# Designing a minibinder against a radical SAM protein

The target is a radical SAM protein, or possibly one domain of it.

Target sequence: MLIKGVTDEDFVNYRVPSMFIATNECTFKCDHDAGEAVCQNSSLPKMKTYNVKIDDLVKRYLSNDITHAVVFGGLEPFDQYIDIYDFISVLRYQYECLDPVVIYTGYNKNEIDGKISFMASMPNIIVKFGRFIPGHEKHFDEVLGVNLASDNQYAEQIS

Starting binder: MSEKIRELYEELLEFYADLEEDEEFRYAADEFLEALQDDGDKEEAIFALQQMIQIAHDLSESGDHSDFELSEEELKLAREILREIRRMQ

Computed backbone of the complex, before any changes:
């Protein structure tokens, strides 16, 4: 799968220490009218892209005794949802690991209903919905155990 | 709580010395110590440690945190604390 990078021990995107995988794809619909180049404030779109084997990422995760979850973030994880599905399938069915998988998206739930239903066929998946909206207040999300930047964003256990 | 965890925690607090007056940071720091004093609630201690890091970086200001990185010193201290917590019992 194409990625921007991996943080082996991430402490800021989920309630337990996690492997953070920054995904590469974005359809540019994240250039919302209210966002005014919010994506352009991030250096992530300009970073080098890596092509990595899904099995190698899963083995890298499983070799770490600090982390107990996987987090997908980066540009737009649901624009690579087939790669994420394949990652989770390997993790769940080849390695029999039930650790939480968290997927950050800029989409609202109703924009990706079919993809959510497809992912929900696999157990223990959490999704954070909603784009960052400048000027909205931050809030603590009890599902993620983190502060989210705007009050339209929330996380949900989908399976 | 082991002497090793205490020493590492004190180093982390020194790294975050500018936050000593921050009420949210102090609350998370107190929760960390409290979690480790009785029978060693590892999950609560790990959660509190992560709250300290998140508060220290005010992660709600710039949107998604996909390009966020800890400094090497923070990461080293966090890893060592987590390893010591997991070795308890």

All structures and outcomes here are computed predictions that no experiment has verified.

## The loop and helix 3

Problem: The starting binder is the first template, the design each variant must beat. Its loop residue L70 rests against the target's F11. Would adopting L70R improve predicted binding?

Solution: No, it is a large setback, with no reliable bound arrangement. An aromatic ring is probably a poor neighbor for a long, charged arginine.

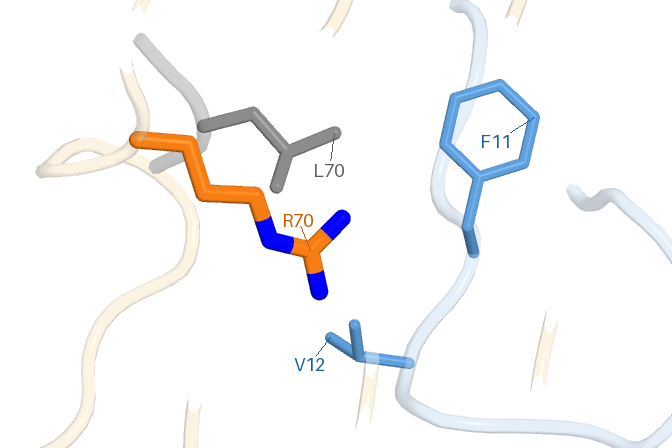
L70R overlaid on the template's pose near target F11 and V12, with the old side chain gray, the new one orange and target residues blue. Dashes in these pictures mark polar contacts in a single prediction; a bond that most other predictions lack is treated as absent in the text.

Problem: Binder I46, in helix 3, touches target P17. Binder S66, in the loop, touches target F20 and G74 and hydrogen-bonds to the G74 backbone. Is I46P with S66R neutral for predicted binding?

Solution: No, it is severely detrimental, and the binder's placement becomes uncertain. Proline may disrupt the helix, or arginine may crowd the loop's site; the pair cannot be separated.

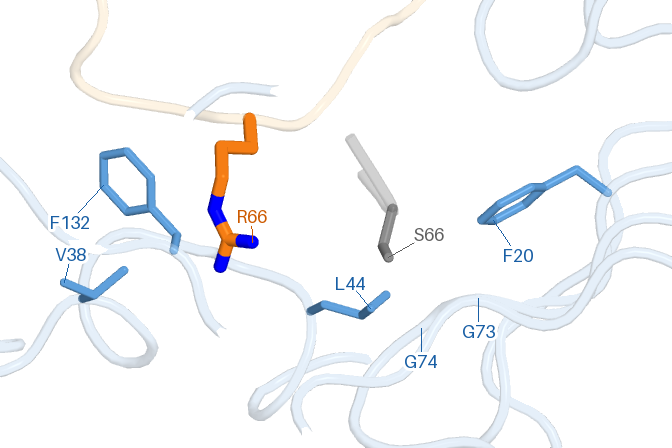
S66R overlaid on the template's pose near target F20, G73 and G74.

Problem: Binder F47, in helix 3, lies against target R15, F140 and G145. How would you rate F47H?

Solution: Very harmful, most likely, as no dependable complex is predicted. Histidine keeps a ring, but a smaller, more polar one that presumably covers this surface poorly.

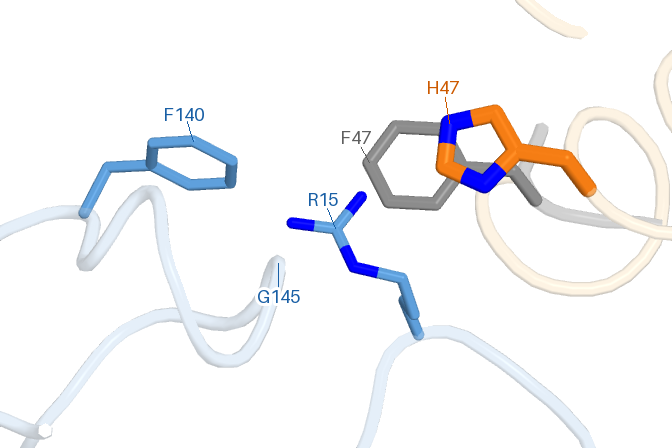
F47H with target R15, F140 and G145.

Problem: Binder Q54, in helix 3, touches target V12 and hydrogen-bonds to the target's F11 backbone, while binder S66 meets target F20 and G74. Would Q54R with S66P be expected to outperform the template?

Solution: No, it falls far behind. The binder shifts, R54 only grazes target F11, V12 and N147, and P66 makes no lasting contact. Binder F47, Q50 and L59 also lose interactions. Either a charge beside a nonpolar patch or a stiffened loop could be responsible.

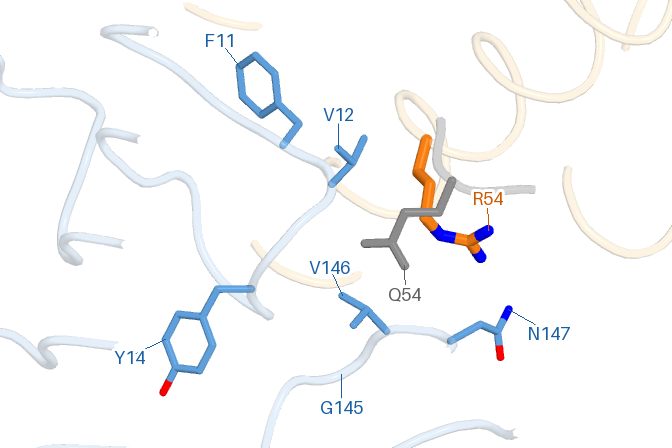
Q54R with target F11, V12 and N147.

## Around target F11

Problem: Binder A78, in helix 4, touches target F11. Is A78V neutral for predicted binding?

Solution: No, it is beneficial, and this variant becomes the template. V78 still meets F11, and its extra methyl groups probably fit the ring more snugly. Binder R86 gains packing with target I66. The improvement comes even though binder Q51 loses its hydrogen bond to target G145 and binder S66 lets go of target F20 and G74.

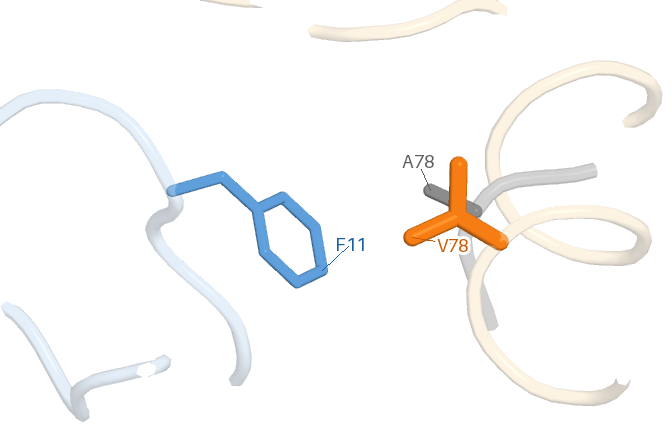
A78V with target F11.

Problem: Binder Q50, in helix 3, nestles against target F11, V16 and P17 and hydrogen-bonds to the backbone of target Y14 and R15. Rate Q50P.

Solution: Very harmful, most likely; the model finds no convincing way to dock it. Proline cannot supply those hydrogen bonds and may also kink the helix.

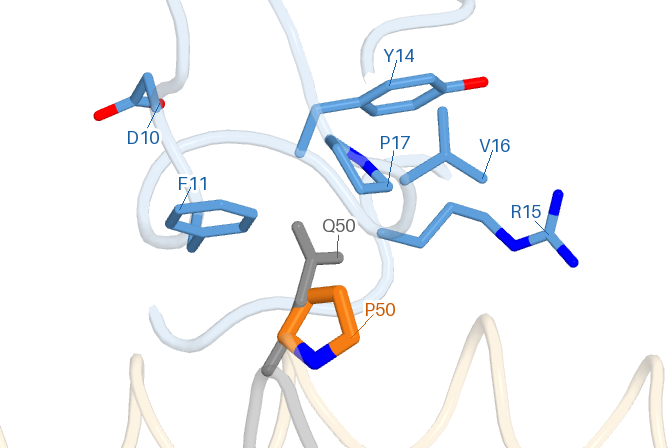
Q50P with target F11 and Y14 through P17.

Problem: Binder I53, in helix 3, touches target F11, and loop residue D58 forms a salt bridge with target K138. Would switching to I53V with D58P improve predicted binding?

Solution: No, it is a lateral change, so the template stays. V53 still reaches F11, while P58 gives up the salt bridge. New contacts from binder S62, H65 and F68 to target F132, N13 and F11, respectively, may offset that loss.

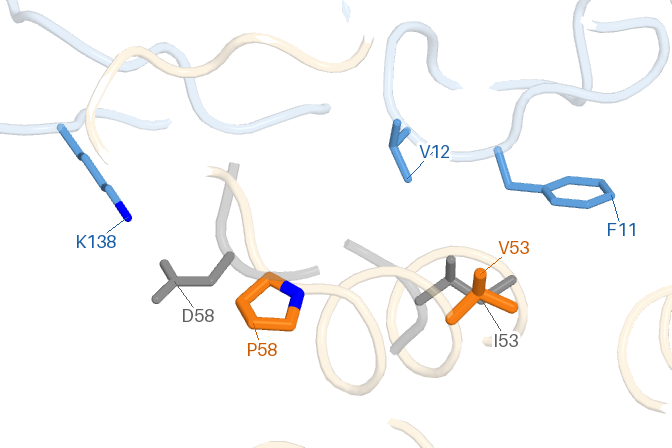
I53V and D58P with target F11, V12 and K138.

## The binder's loop

Problem: Binder L70 still rests against target F11. Is L70Q neutral for predicted binding?

Solution: No, it is detrimental. Q70 has no stable contact with the target, though binder Q51 regains its bond to target G145. Since both glutamine and arginine do worse than leucine, this position seems to need a hydrophobic side chain.

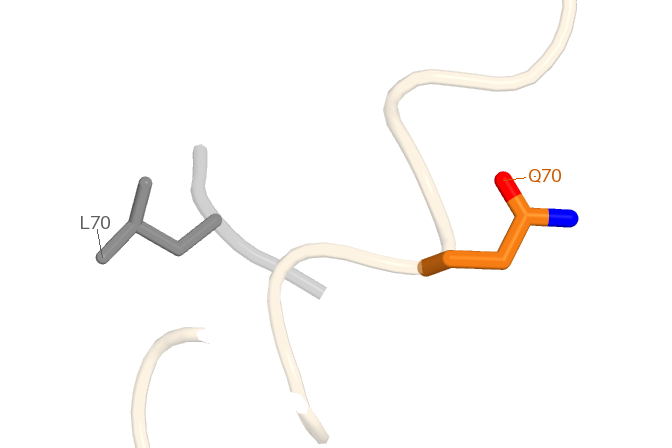
L70Q with the previous binder overlaid on the new pose, and no target residue near enough to show.

Problem: In the current template, binder S66 has no lasting contact with the target. Rate S66E.

Solution: Neutral, most likely, and it is not kept. E66 also stays unengaged, while binder Q51 again bonds to target G145. A loosely held loop position can apparently accommodate a charge.

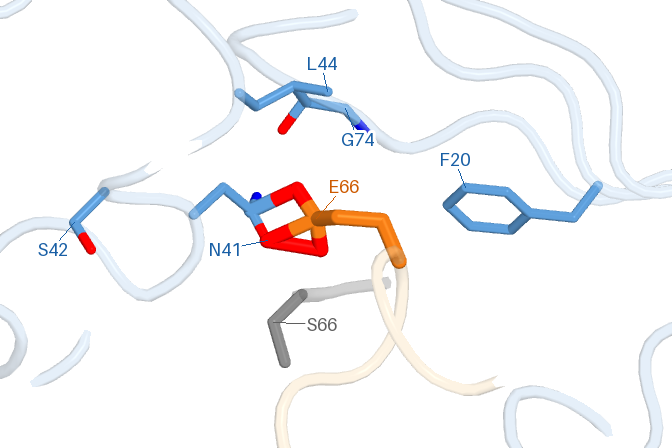
S66E with target F20, N41 and G74.

## Helix 4 and target I66

Problem: In helix 4, binder R79 forms a salt bridge with target E9 and touches target I66. Binder R86 hydrogen-bonds to the backbone of target D65 and I66 and lies against target I66 and H68. Would R79K with R86K improve predicted binding?

Solution: Yes, an improvement, and both substitutions join the template. K79 keeps the salt bridge and packs against both E9 and I66, while K86 only brushes D65. Binder H65 now touches target N13, and binder S66 returns to target F20 and G74. Lysine preserves the positive charge, but these contacts do not clearly explain the gain.

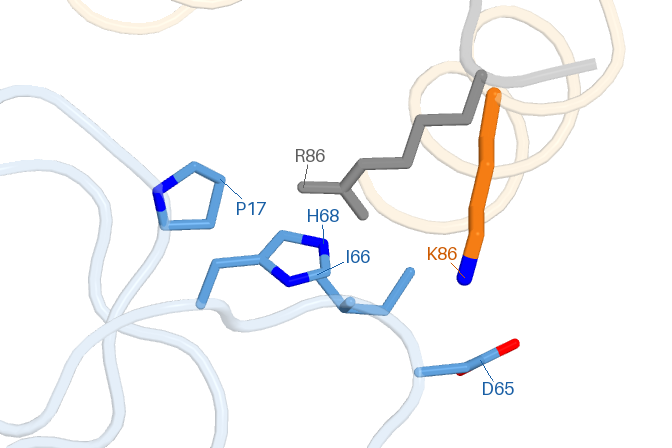
R86K with target D65, I66 and H68.

Problem: Binder K86 makes only glancing contact with target D65. Is the reversal K86R neutral for predicted binding?

Solution: Yes, neutral, so K86 stays. Arginine restores the backbone hydrogen bonds to target D65 and I66 and the packing with target I66 and H68, to no clear benefit. This suggests that R79K supplied the preceding gain, and shows that extra contacts need not make a better design.

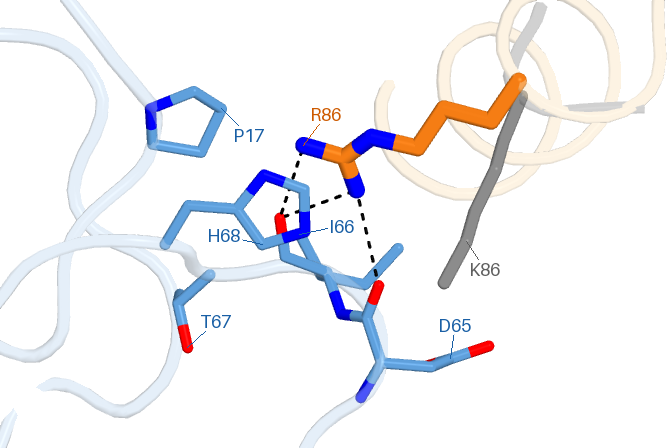
K86R with target D65, I66 and H68.

## Helices 3 and 4

Problem: Binder Q54 now touches target V12, and binder L82, in helix 4, touches target F11 and I66. Rate Q54I with L82V.

Solution: Beneficial, most likely, and both are carried forward. I54 stays against V12, while the shorter V82 keeps only I66. The backbone of binder S60 gains a hydrogen bond to target N147, and binder F47 loses target F140. Isoleucine plausibly suits the nonpolar V12 better than glutamine does, but neither substitution is tested alone.

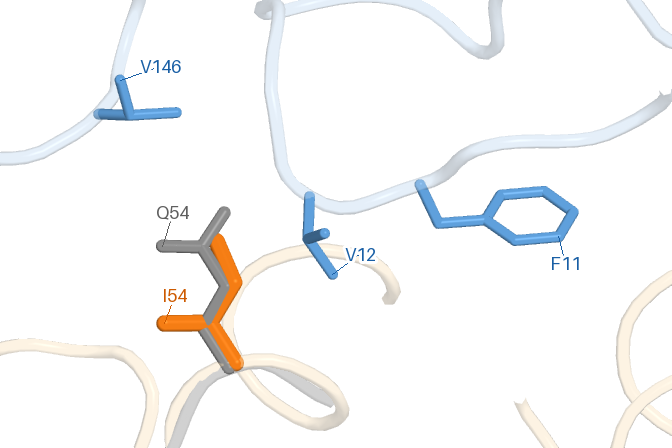
Q54I with target F11, V12 and V146.

Problem: Binder Q50 retains its packing with target F11, V16 and P17 and its bonds to the target's Y14 and R15 backbone. Binder E61, in the loop, forms a salt bridge with target K138. Would Q50N with E61Q improve predicted binding?

Solution: No, it is a major setback. N50 bonds to the backbone of target F11, Y14 and R15 but no longer reaches P17, and Q61 disengages. The binder shifts, making some new contacts while its F47, L59 and S60 lose theirs with target G145, V12 and N147. The shorter amide may pull helix 3 out of place, though the lost salt bridge could also matter.

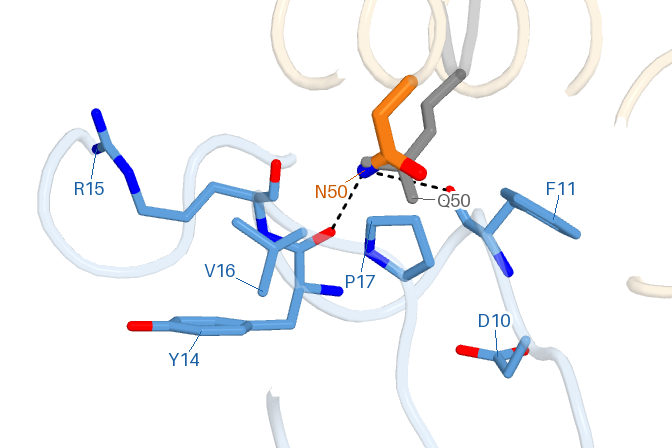
Q50N with target F11 and Y14 through P17.

Problem: Binder F47 lies against target R15 and G145. Binder R83, in helix 4, forms a salt bridge with target D65 and touches target I66. Is F47R with R83E neutral for predicted binding?

Solution: No, it is strongly detrimental. R47 sits near the positive target R15, and E83, though still touching I66, sits near the negative target D65. Binder Q50 also loses target P17 while gaining a backbone bond to target F11. Repulsion at either site, or both, is the likely cause.

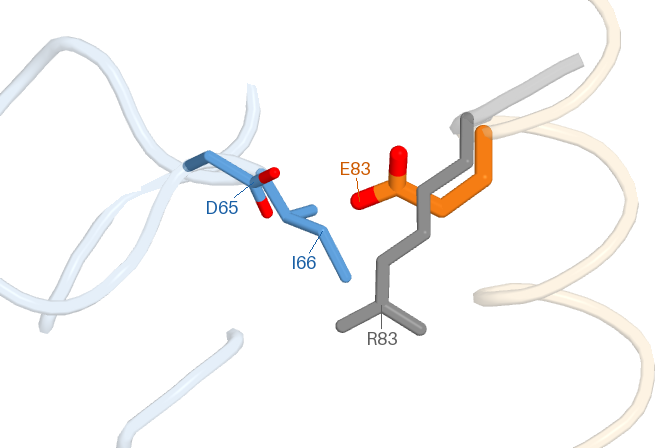
R83E with target D65 and I66.

Problem: Binder I53 touches target F11, and binder R83 pairs with target D65 and leans on target I66. Rate I53V with R83D.

Solution: Very harmful, most likely, with no trustworthy bound structure. I53V was tolerated alongside D58P in an earlier template, so suspicion falls on placing another acid near D65. The intervening L82V could, however, have made further trimming around F11 costlier.

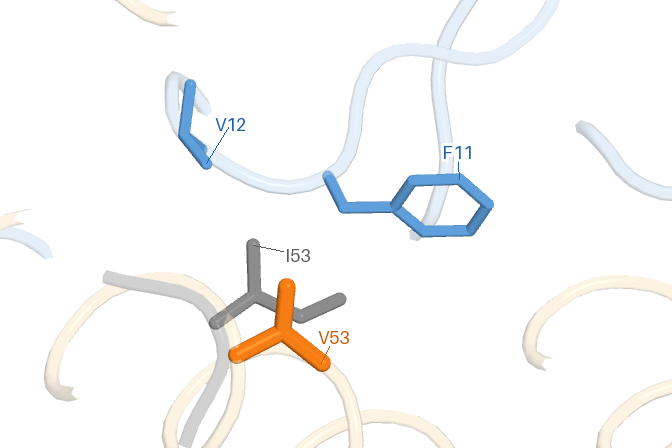
I53V overlaid on the template's pose near target F11 and V12.

## What this target asks of a binder

The best design carries Q54I, A78V, R79K, V82 in place of L82, and R86K. It is predicted to bind far better than the starting binder, with a confidently modelled interface.

Final binder: MSEKIRELYEELLEFYADLEEDEEFRYAADEFLEALQDDGDKEEAIFALQQMIIIAHDLSESGDHSDFELSEEELKLVKEIVREIKRMQ

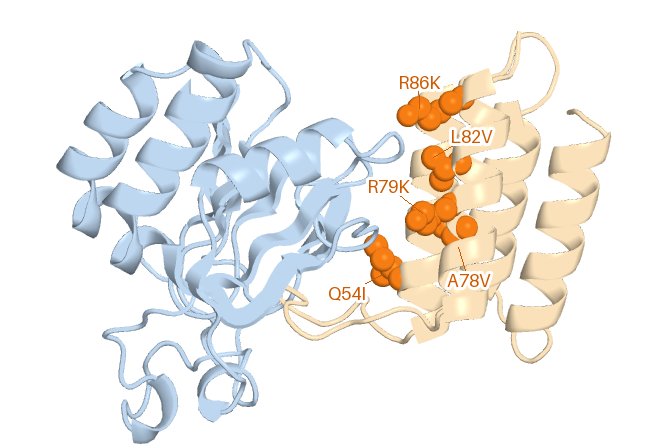
The final complex, with the target pale blue, the binder pale orange and the side chains changed from the start as orange spheres.

The predictions favor a hydrophobic cradle for target F11 and V12. Binder I53, L70 and V78 surround F11, while binder I54, L59 and F68 cover V12. Valine is preferred to alanine at 78, and polar replacements at 70 are best avoided.

Along helix 3, they favor phenylalanine at 47 against target R15 and G145, and glutamine at 50, which combines packing with hydrogen bonds to the target backbone. Both variants that put proline in this helix fare badly.

On helix 4, they favor lysine at 79 facing target E9 and arginine at 83 facing target D65, with binder V82 against target I66. Binder position 86 accepts either lysine or arginine, and loop position 66 can tolerate glutamate. Like charges appear to be the remaining hazard, so avoid an acid beside target D65 or a base beside target R15.